An isoleucine on a helix gives this site its character: a greasy side chain on the target's surface, with acidic residues as close neighbors. A binder here has to satisfy oil and charge side by side. The target is the sulfur carrier protein ThiS, which in bacteria carries the sulfur used to build the thiazole ring of thiamine.

Target sequence: MQLIVNGQEQSVDDASTLLDLLIEMNFKAEQKGIAVAVNAEVIARAIWADMRLRNGDRVDIIHAVQGG

The binder is a nanobody, a single antibody domain that reaches its target mainly through three loops, CDR1, CDR2 and CDR3. Positions are counted straight along each sequence shown.

Starting nanobody: QVQLQESGGGLVQPGGSLRLSCAASGSTFNIVVMGWYRQDPGKGRELVALIWDSGITEYAGSVKGRFTISRDNAKNTVYLEMSSLKPEDTAVYYCNAWKAVDDGPNQRFWGQGTQVTVSS

The two are predicted to dock like this:
Amino acid sequence: MQLIVNGQEQSVDDASTLLDLLIEMNFKAEQKGIAVAVNAEVIARAIWADMRLRNGDRVDIIHAVQGG
Amino acid sequence: QVQLQESGGGLVQPGGSLRLSCAASGSTFNIVVMGWYRQDPGKGRELVALIWDSGITEYAGSVKGRFTISRDNAKNTVYLEMSSLKPEDTAVYYCNAWKAVDDGPNQRFWGQGTQVTVSS
Repeated sequence: MQLIVNGQEQSVDDASTLLDLLIEMNFKAEQKGIAVAVNAEVIARAIWADMRLRNGDRVDIIHAVQGG
Repeated sequence: QVQLQESGGGLVQPGGSLRLSCAASGSTFNIVVMGWYRQDPGKGRELVALIWDSGITEYAGSVKGRFTISRDNAKNTVYLEMSSLKPEDTAVYYCNAWKAVDDGPNQRFWGQGTQVTVSS
């Protein structure tokens, strides 16, 4: 399926969750300093493993500066 | 370049237990995540559990408290201990691995699947 990730098209497996996308993008399990939204709705970290993505979803990954 | 081989599937009664194993071979350095997915006929593939090389785990809500994922990094092998099995756990279970590469996204690899059937 096709996603729009931070404004760029990205192809992923049809069965991808939000957590799968983040793993593909090399985010760590304990990654800090990010917020993730799907179709403009912020998705809590606890839901990432259960959040199934659909073709055409817009995913926004926002890096927050924390003490650095 | 990474081959995944599952084992341990089978037929079990409700309330029973199974242990799945999956060994990675080939270019196995930098396998950062291993895990399990499952798929019913006519449905999409569902995440079951993931484990990072650090030992951190994530579980789908439907299996928390019943399934345990573990990993032997020296053997590049992931395990899924399934207990209190229910008929809705019936599916083909796929092993999954993610390999880090120098430039670009992590590479994903799939096994061929092993059938788990929970039926009286």

The isoleucine is the target's I23. Around it lie the target's D13, D20 and E24, with L19 on the same helix and a loop running from N26 to E30 beside it. In the starting model, the binder's V33 (CDR1) and W98 (CDR3) rest against I23, as does W52 (CDR2), which also reaches L19 and A29. The binder's R108, in CDR3, forms salt bridges with D13 and D20.

Every structure and every ranking here is computed, not measured, so each effect on binding is a forecast. "Ranks higher" and "ranks lower" refer to predicted binding against the reference, the best design so far.

The first design makes one swap, N to G at position 106. It ranks lower, and the starting nanobody remains the reference. N106 sits in CDR3, where its side chain hydrogen-bonds to the backbone of the target's I23 and to N26, while its own backbone pairs with that of E24. The glycine variant has no reliably modelled pose. A likely reason for the drop is that glycine has no side chain with which to make the asparagine's hydrogen bonds.

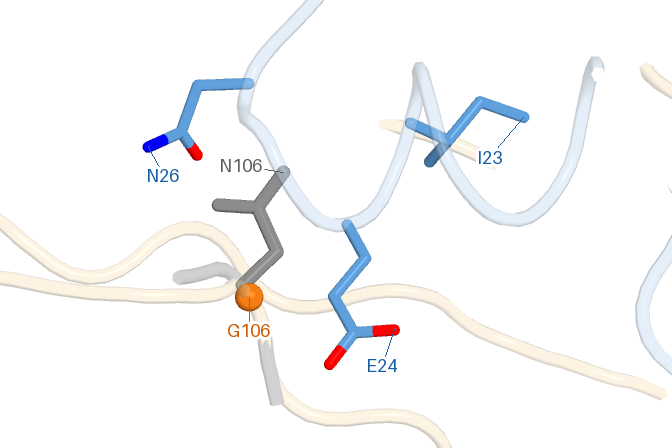
Close-up of N to G at position 106, with the old side chain gray, the new one orange and the target's I23, E24 and N26 blue. These views use one predicted model apiece and draw its polar contacts as dashes; a bond that most other predictions lack is treated as absent in the text.

Next comes V to N at position 101, also in CDR3. This design ranks higher and becomes the reference. Neither the valine nor the asparagine has a lasting contact with the target in the models, so the contacts do not explain the gain. Any benefit may come from the loop itself, which the contact lists cannot show.

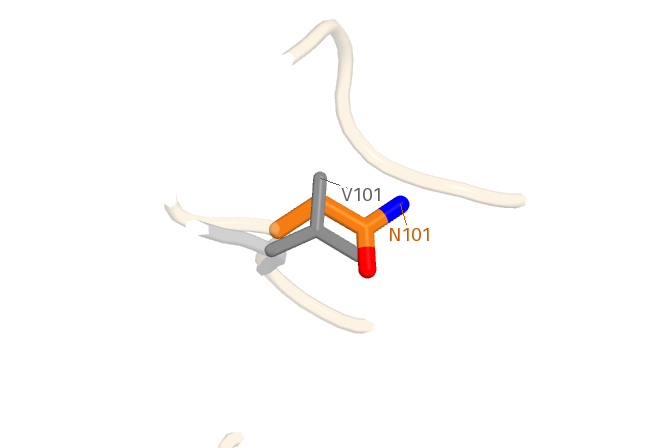
Close-up of V to N at position 101, where no target residue is close enough to be drawn.

At position 52, in CDR2, W is swapped to V. The design ranks far lower, and the reference stands. The tryptophan lies across the target's L19, I23 and A29, joining the helix to the neighboring loop. With valine, no trustworthy pose emerges. Valine is much smaller and has no aromatic ring, so it probably cannot cover the same greasy surface.

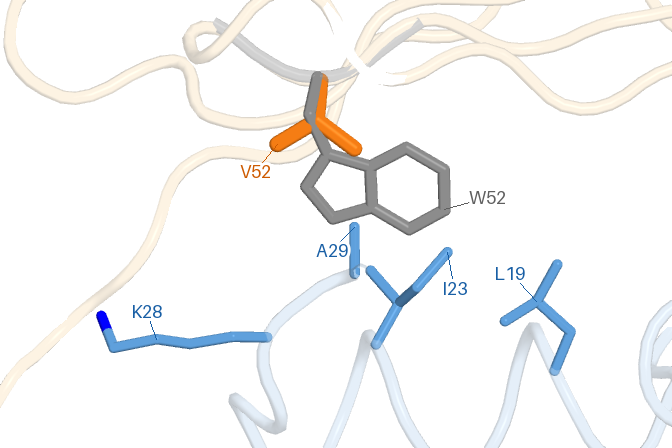
Close-up of W to V at position 52, laid onto the earlier design's pose, with the target's L19, I23, K28 and A29.

Three swaps then arrive together: V to T at position 33, L to I at position 50 and R to K at position 108. The design ranks level with the reference, which is kept. T33 still touches the target's I23, while I50, in CDR2, contacts I23 where the leucine had contacted L19. K108 keeps a salt bridge with D13 but gives up the one with D20, and the binder's W110 loses its hydrogen bond to D13. Elsewhere the binder's E46 gains a salt bridge with the target's R52. Gains and losses in charge pairing may roughly cancel, though the trio cannot show what each swap contributes.

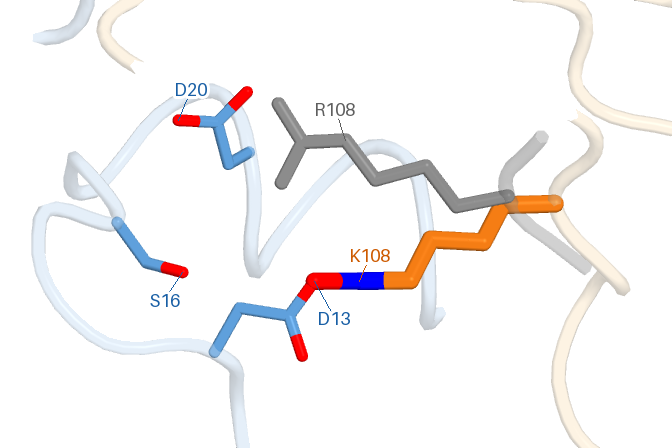
Close-up of R to K at position 108, with the target's D13, S16 and D20.

Another CDR2 design combines L to R at position 50, W to F at position 52 and I to G at position 56. It ranks lower, leaving the reference in place. R50 looks busy: it hydrogen-bonds to the target's T17, forms a salt bridge with D20 and touches L19 and I23. But F52 no longer reaches L19, and G56 has no lasting contact where the isoleucine had covered A29 and E30. The added polar contacts perhaps fail to repay the lost greasy ones; which swap costs most is unresolved.

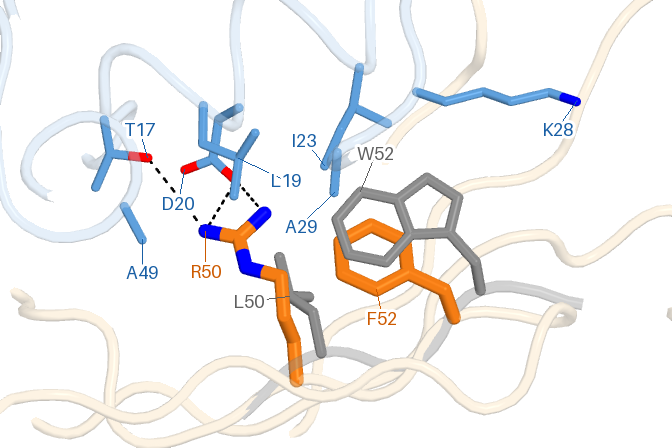
Close-up of W to F at position 52 and L to R at position 50, with the target's T17, L19, D20, I23, K28, A29 and A49.

Position 33, in CDR1, is now changed alone, from V to W. The result ranks far lower, so the reference is unchanged. The valine is a modest side chain resting on the target's I23, and the tryptophan variant yields no dependable pose. The likeliest reason is size: a large ring system may not fit where a small side chain sat.

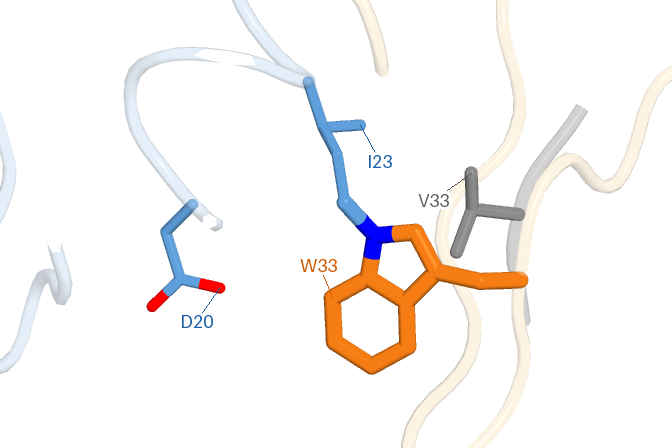
Close-up of V to W at position 33, with the target's D20 and I23.

The next design carries L to S at position 50, I to L at position 56 and E to L at position 58. It ranks lower, and the reference carries on. S50 only grazes the target's L19. L56 keeps the isoleucine's contacts with A29 and E30. L58 still touches L19 but, being uncharged, cannot keep the salt bridge that E58 makes with the target's R45. W52 also shifts, gaining K28 and losing L19. The weaker contact at 50 and the missing charge pair at 58 are both plausible costs, not separable here.

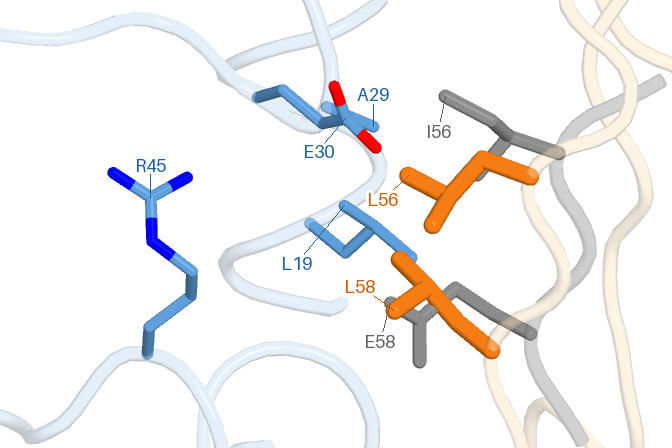
Close-up of I to L at position 56 and E to L at position 58, with the target's L19, A29, E30 and R45.

R to K at position 108 returns, this time alone. The design ranks lower, and the reference holds. As in the earlier trio, the lysine pairs with the target's D13 but not D20, and W110 loses its hydrogen bond to D13. Both side chains are positively charged, so charge alone does not account for the drop; the lost partner at D20 may. Since the trio with the same lysine ranked level, T33 and I50 may together have offset part of its cost.

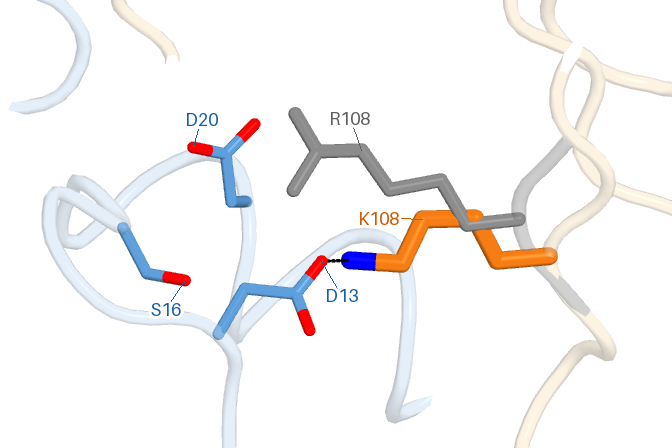
Close-up of R to K at position 108 on its own, with the target's D13, S16 and D20.

The same position then goes from R to Y. This design ranks far lower, and nothing is carried forward. The model offers no reliable placement for the tyrosine. Tyrosine is normally uncharged, so it cannot form the salt bridges with D13 and D20 that the arginine makes, which probably explains much of the fall.

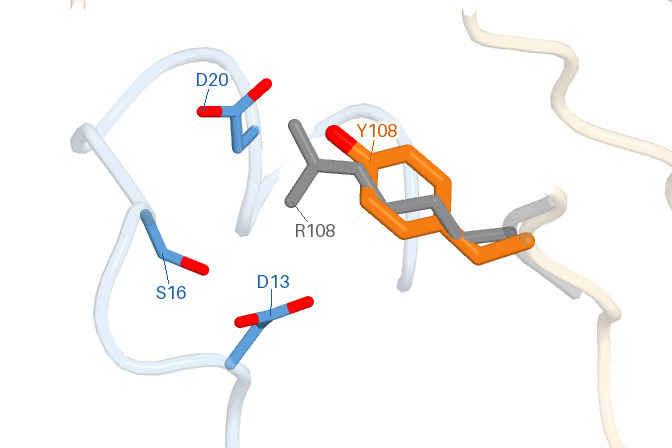
Close-up of R to Y at position 108, laid onto the earlier design's pose, with the target's D13, S16 and D20.

L to F at position 50, I to T at position 56 and R to I at position 108 are tried together. The design ranks far lower, and the reference remains. None of the three new side chains has a confidently modelled position. The reference has leucine on the target's L19, isoleucine on A29 and E30, and arginine between two acids. Replacing that arginine with a greasy, uncharged residue is a probable contributor, but the other two swaps could matter as well.

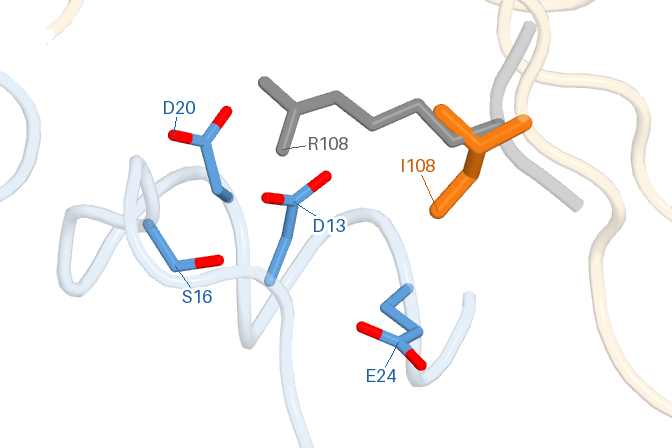
Close-up of R to I at position 108, laid onto the earlier design's pose, with the target's D13, S16, D20 and E24.

A related set pairs the same R to I at position 108 with L to P at position 50 and I to V at position 56. It too ranks far lower, so the reference persists. Again no pose can be trusted. Valine is a mild change from isoleucine, whereas proline restricts the backbone and isoleucine at 108 removes a positive charge facing acids. Either of the latter could be to blame, and the design does not say which.

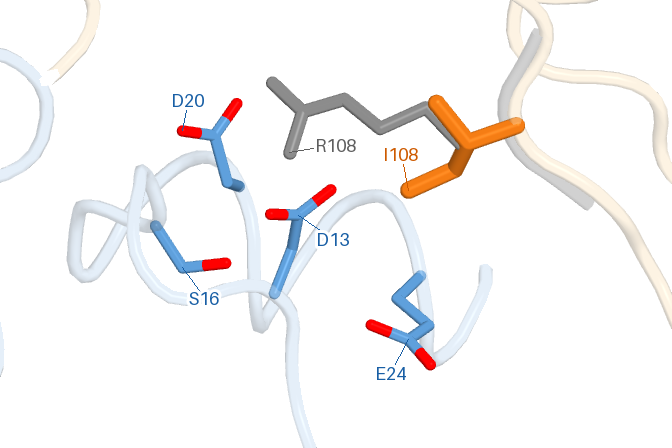
Close-up of R to I at position 108 in the second combination, laid onto the earlier design's pose, with the target's D13, S16, D20 and E24.

CDR3 is altered at three places at once: W to N at position 98, P to Q at position 105 and N to Y at position 106. The design ranks far lower and is set aside. In the reference, W98 covers the target's D20, I23 and E24, P105 touches E24, and N106 supplies its hydrogen bonds. No dependable pose survives the changes. Losing the broad aromatic surface at 98 and the asparagine at 106 probably both hurt, although the shares are unknown.

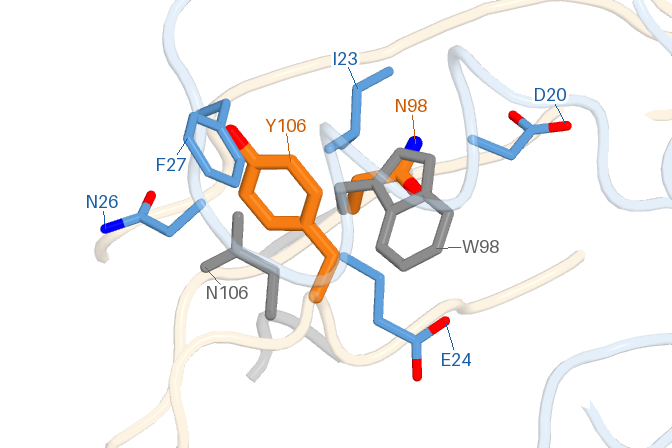
Close-up of N to Y at position 106 and W to N at position 98, laid onto the earlier design's pose, with the target's D20, I23, E24, N26 and F27.

The next combination is V to A at position 33, I to S at position 56 and E to D at position 58. It ranks higher and becomes the new reference. A33 only brushes the target's I23, but L50 now contacts I23 in place of L19, and W52 adds K28 to its contacts. S56 trades the isoleucine's greasy contact for a hydrogen bond to E30. D58 keeps both the touch on L19 and the salt bridge with the target's R45, as expected of a residue with the same charge. The smaller alanine may make room for L50 at I23, but the gain belongs to the trio.

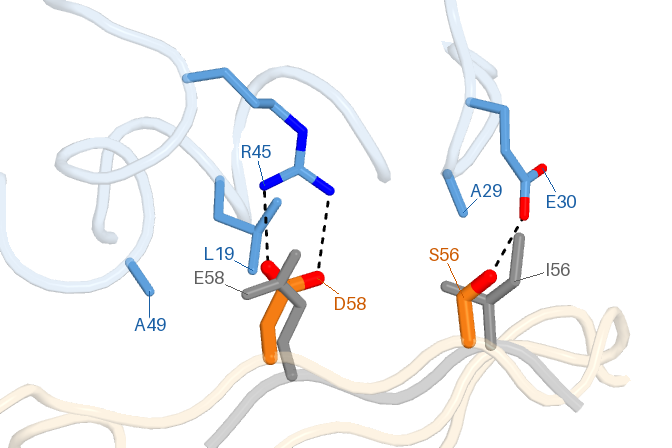
Close-up of E to D at position 58 and I to S at position 56, with the target's L19, A29, E30, R45 and A49.

From this reference, W to F at position 52, S to Y at position 56 and R to H at position 108 are introduced. The design ranks far lower, and the reference is retained. R108 here has a salt bridge with D20 and side-chain hydrogen bonds to S16 and to the backbone of A15. None of the replacements is placed with confidence. Histidine carries a weaker, less certain positive charge than arginine, and phenylalanine is smaller than tryptophan; either may contribute.

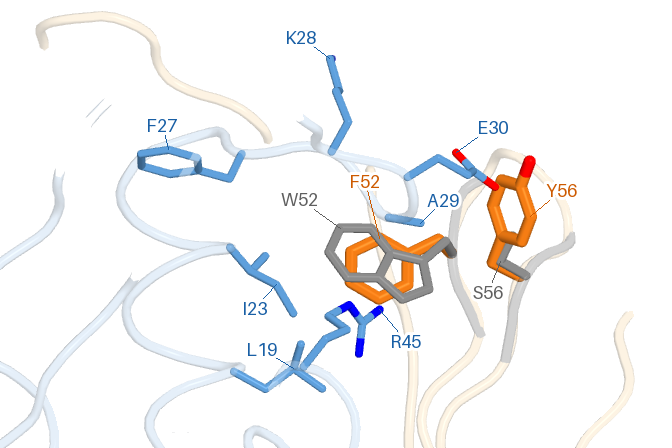
Close-up of W to F at position 52 and S to Y at position 56, laid onto the earlier design's pose, with the target's L19, I23, F27, K28, A29, E30 and R45.

M to T at position 34, S to I at position 56 and A to G at position 100 follow as a set. This design ranks higher and takes over as the reference. Positions 34 (CDR1) and 100 (CDR3) have no lasting target contact before or after. At 56 the original isoleucine is back, again covering the target's A29 and E30 in place of the serine's hydrogen bond, and A33 now rests more firmly on I23. Restored greasy contact may help, but the contacts cannot say what the swaps at 34 and 100 add.

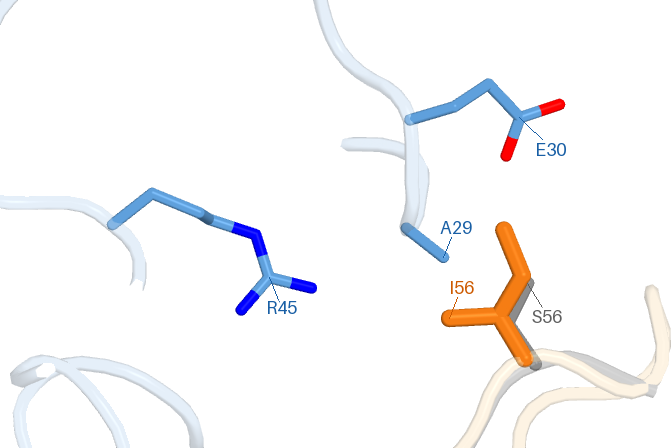
Close-up of S to I at position 56, with the target's A29, E30 and R45.

Another design brings L to I at position 50, Y to L at position 59 and R to S at position 108. It ranks far lower, and the reference stays put. Y59, in CDR2, merely skims the target's A49, while R108 contacts D13 and D20, pairs with D20 and hydrogen-bonds to S16 and the backbone of A15. The variant has no trustworthy pose. Serine is short and uncharged, so the loss of the arginine's charge is the likeliest reason, though it is not tested alone here.

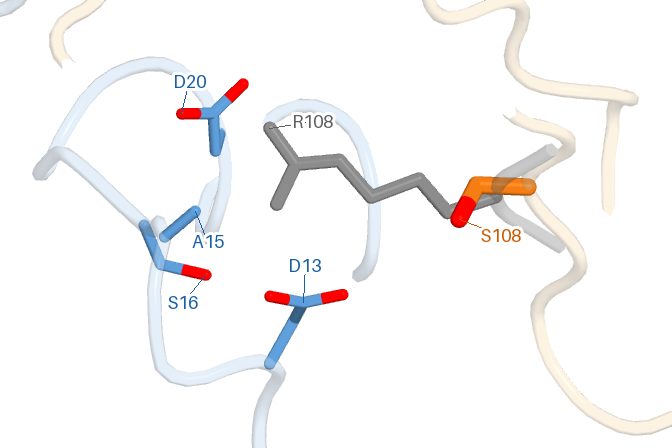
Close-up of R to S at position 108, laid onto the earlier design's pose, with the target's D13, A15, S16 and D20.

S to Y at position 54, I to E at position 56 and R to K at position 108 are made together. The design ranks far lower, and the reference is kept. Y54, in CDR2, gains contacts with the target's K28 and E30 and hydrogen bonds to the backbone of A29 and E30. E56, however, sits near E30, which has the same negative charge. K108 pairs with D13 only. Although E46 gains a salt bridge with the target's R52, A33 loses I23, W52 loses L19 and the binder's R45 loses A15. Repulsion at 56 may be part of the problem, alongside the weaker grip at 108.

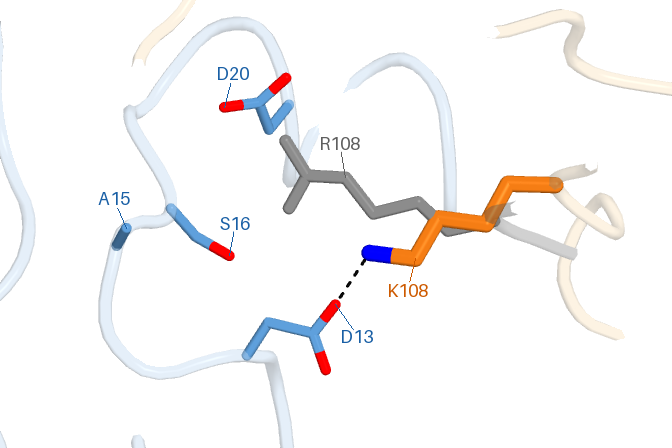
Close-up of R to K at position 108 in this combination, with the target's D13, A15, S16 and D20.

Position 50 is then swapped alone, L to F. The design ranks lower, so the reference is not replaced. The phenylalanine touches both L19 and I23, where the leucine touches only I23, and the binder's Y37 gains a contact and a hydrogen bond at the backbone of A15. Meanwhile R108 loses its hydrogen bond to S16 and its close contact with D20. The bulkier ring may disturb the arginine's placement, a cost that its extra greasy contact does not cover.

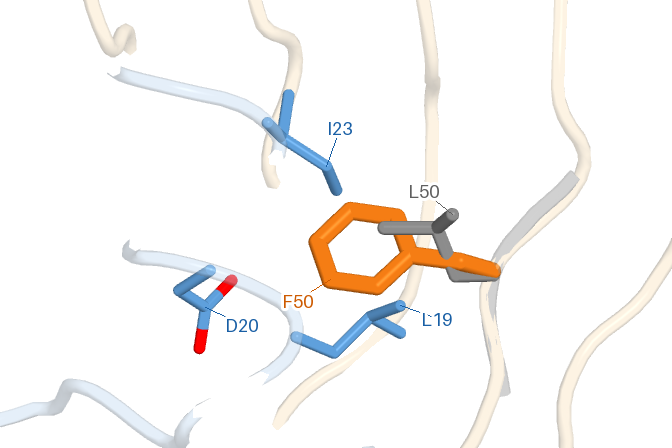
Close-up of L to F at position 50, with the target's L19, D20 and I23.

Three tyrosines come in together: A to Y at position 33, W to Y at position 52 and N to Y at position 106. The design ranks far lower and is not carried forward. Y33 touches L19 and I23 and hydrogen-bonds to D20, and there are small gains at V32 and D58. But Y52 loses I23 and K28, and Y106 keeps only a backbone hydrogen bond to N26 and contacts with I23 and N26, without the asparagine's link to E24. L50 also leaves I23, and I56 leaves A29 and E30. Tyrosine's bulk at 33 may push neighbors aside, but the three effects cannot be separated.

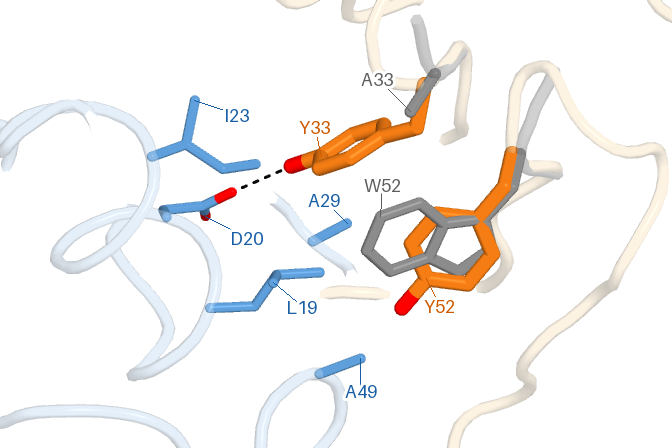
Close-up of W to Y at position 52 and A to Y at position 33, with the old binder laid onto the new pose and the target's L19, D20, I23, A29 and A49.

That leaves the reference set by the threonine, isoleucine and glycine swaps as the best design overall. It differs from the starting nanobody by A33, T34, D58, G100 and N101, and is predicted to rank far higher, with moderate confidence in its modelled interface.

Best design: QVQLQESGGGLVQPGGSLRLSCAASGSTFNIVATGWYRQDPGKGRELVALIWDSGITDYAGSVKGRFTISRDNAKNTVYLEMSSLKPEDTAVYYCNAWKGNDDGPNQRFWGQGTQVTVSS

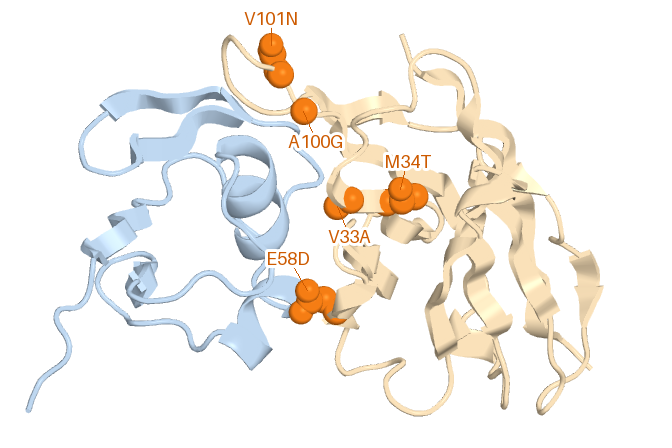
The whole final complex, with the target pale blue, the binder pale orange and the side chains that differ from the start shown as orange spheres.

What the predictions favor is a greasy center held in place by charge and hydrogen bonds. Over the target's I23, L19 and A29, they favor tryptophan at 52: valine alone ranks far lower, and phenylalanine and tyrosine appear only in combinations that rank lower. Position 33 seems to want a small side chain, since alanine is carried forward and threonine sits in a design that ranks level, while tryptophan alone falls far. At 50, leucine is the safest choice; phenylalanine alone ranks lower, and isoleucine gives mixed results in combinations.

Facing the target's D13 and D20, position 108 calls for arginine. Lysine alone costs something and tyrosine alone much more, and no other replacement appears in a design that ranks higher. At 106, asparagine is favored for its hydrogen bonds to I23 and N26: glycine alone ranks lower, and tyrosine falls far in both of its combinations. Position 58 suits an acid that can pair with the target's R45, with aspartate in the best design. At 56, isoleucine fits well against A29 and E30 and serine is tolerable, but a glutamate beside E30 looks unwise.

Other lessons are looser. Tryptophan at 98 covers I23 and its acidic neighbors, yet it is tested only alongside other changes. Asparagine at 101 helps in the predictions without touching the target, a reminder that contacts do not explain everything. For this site, the predictions advise against bulk at 33, lost charge at 108, a smaller side chain at 52 and new negative charge near E30.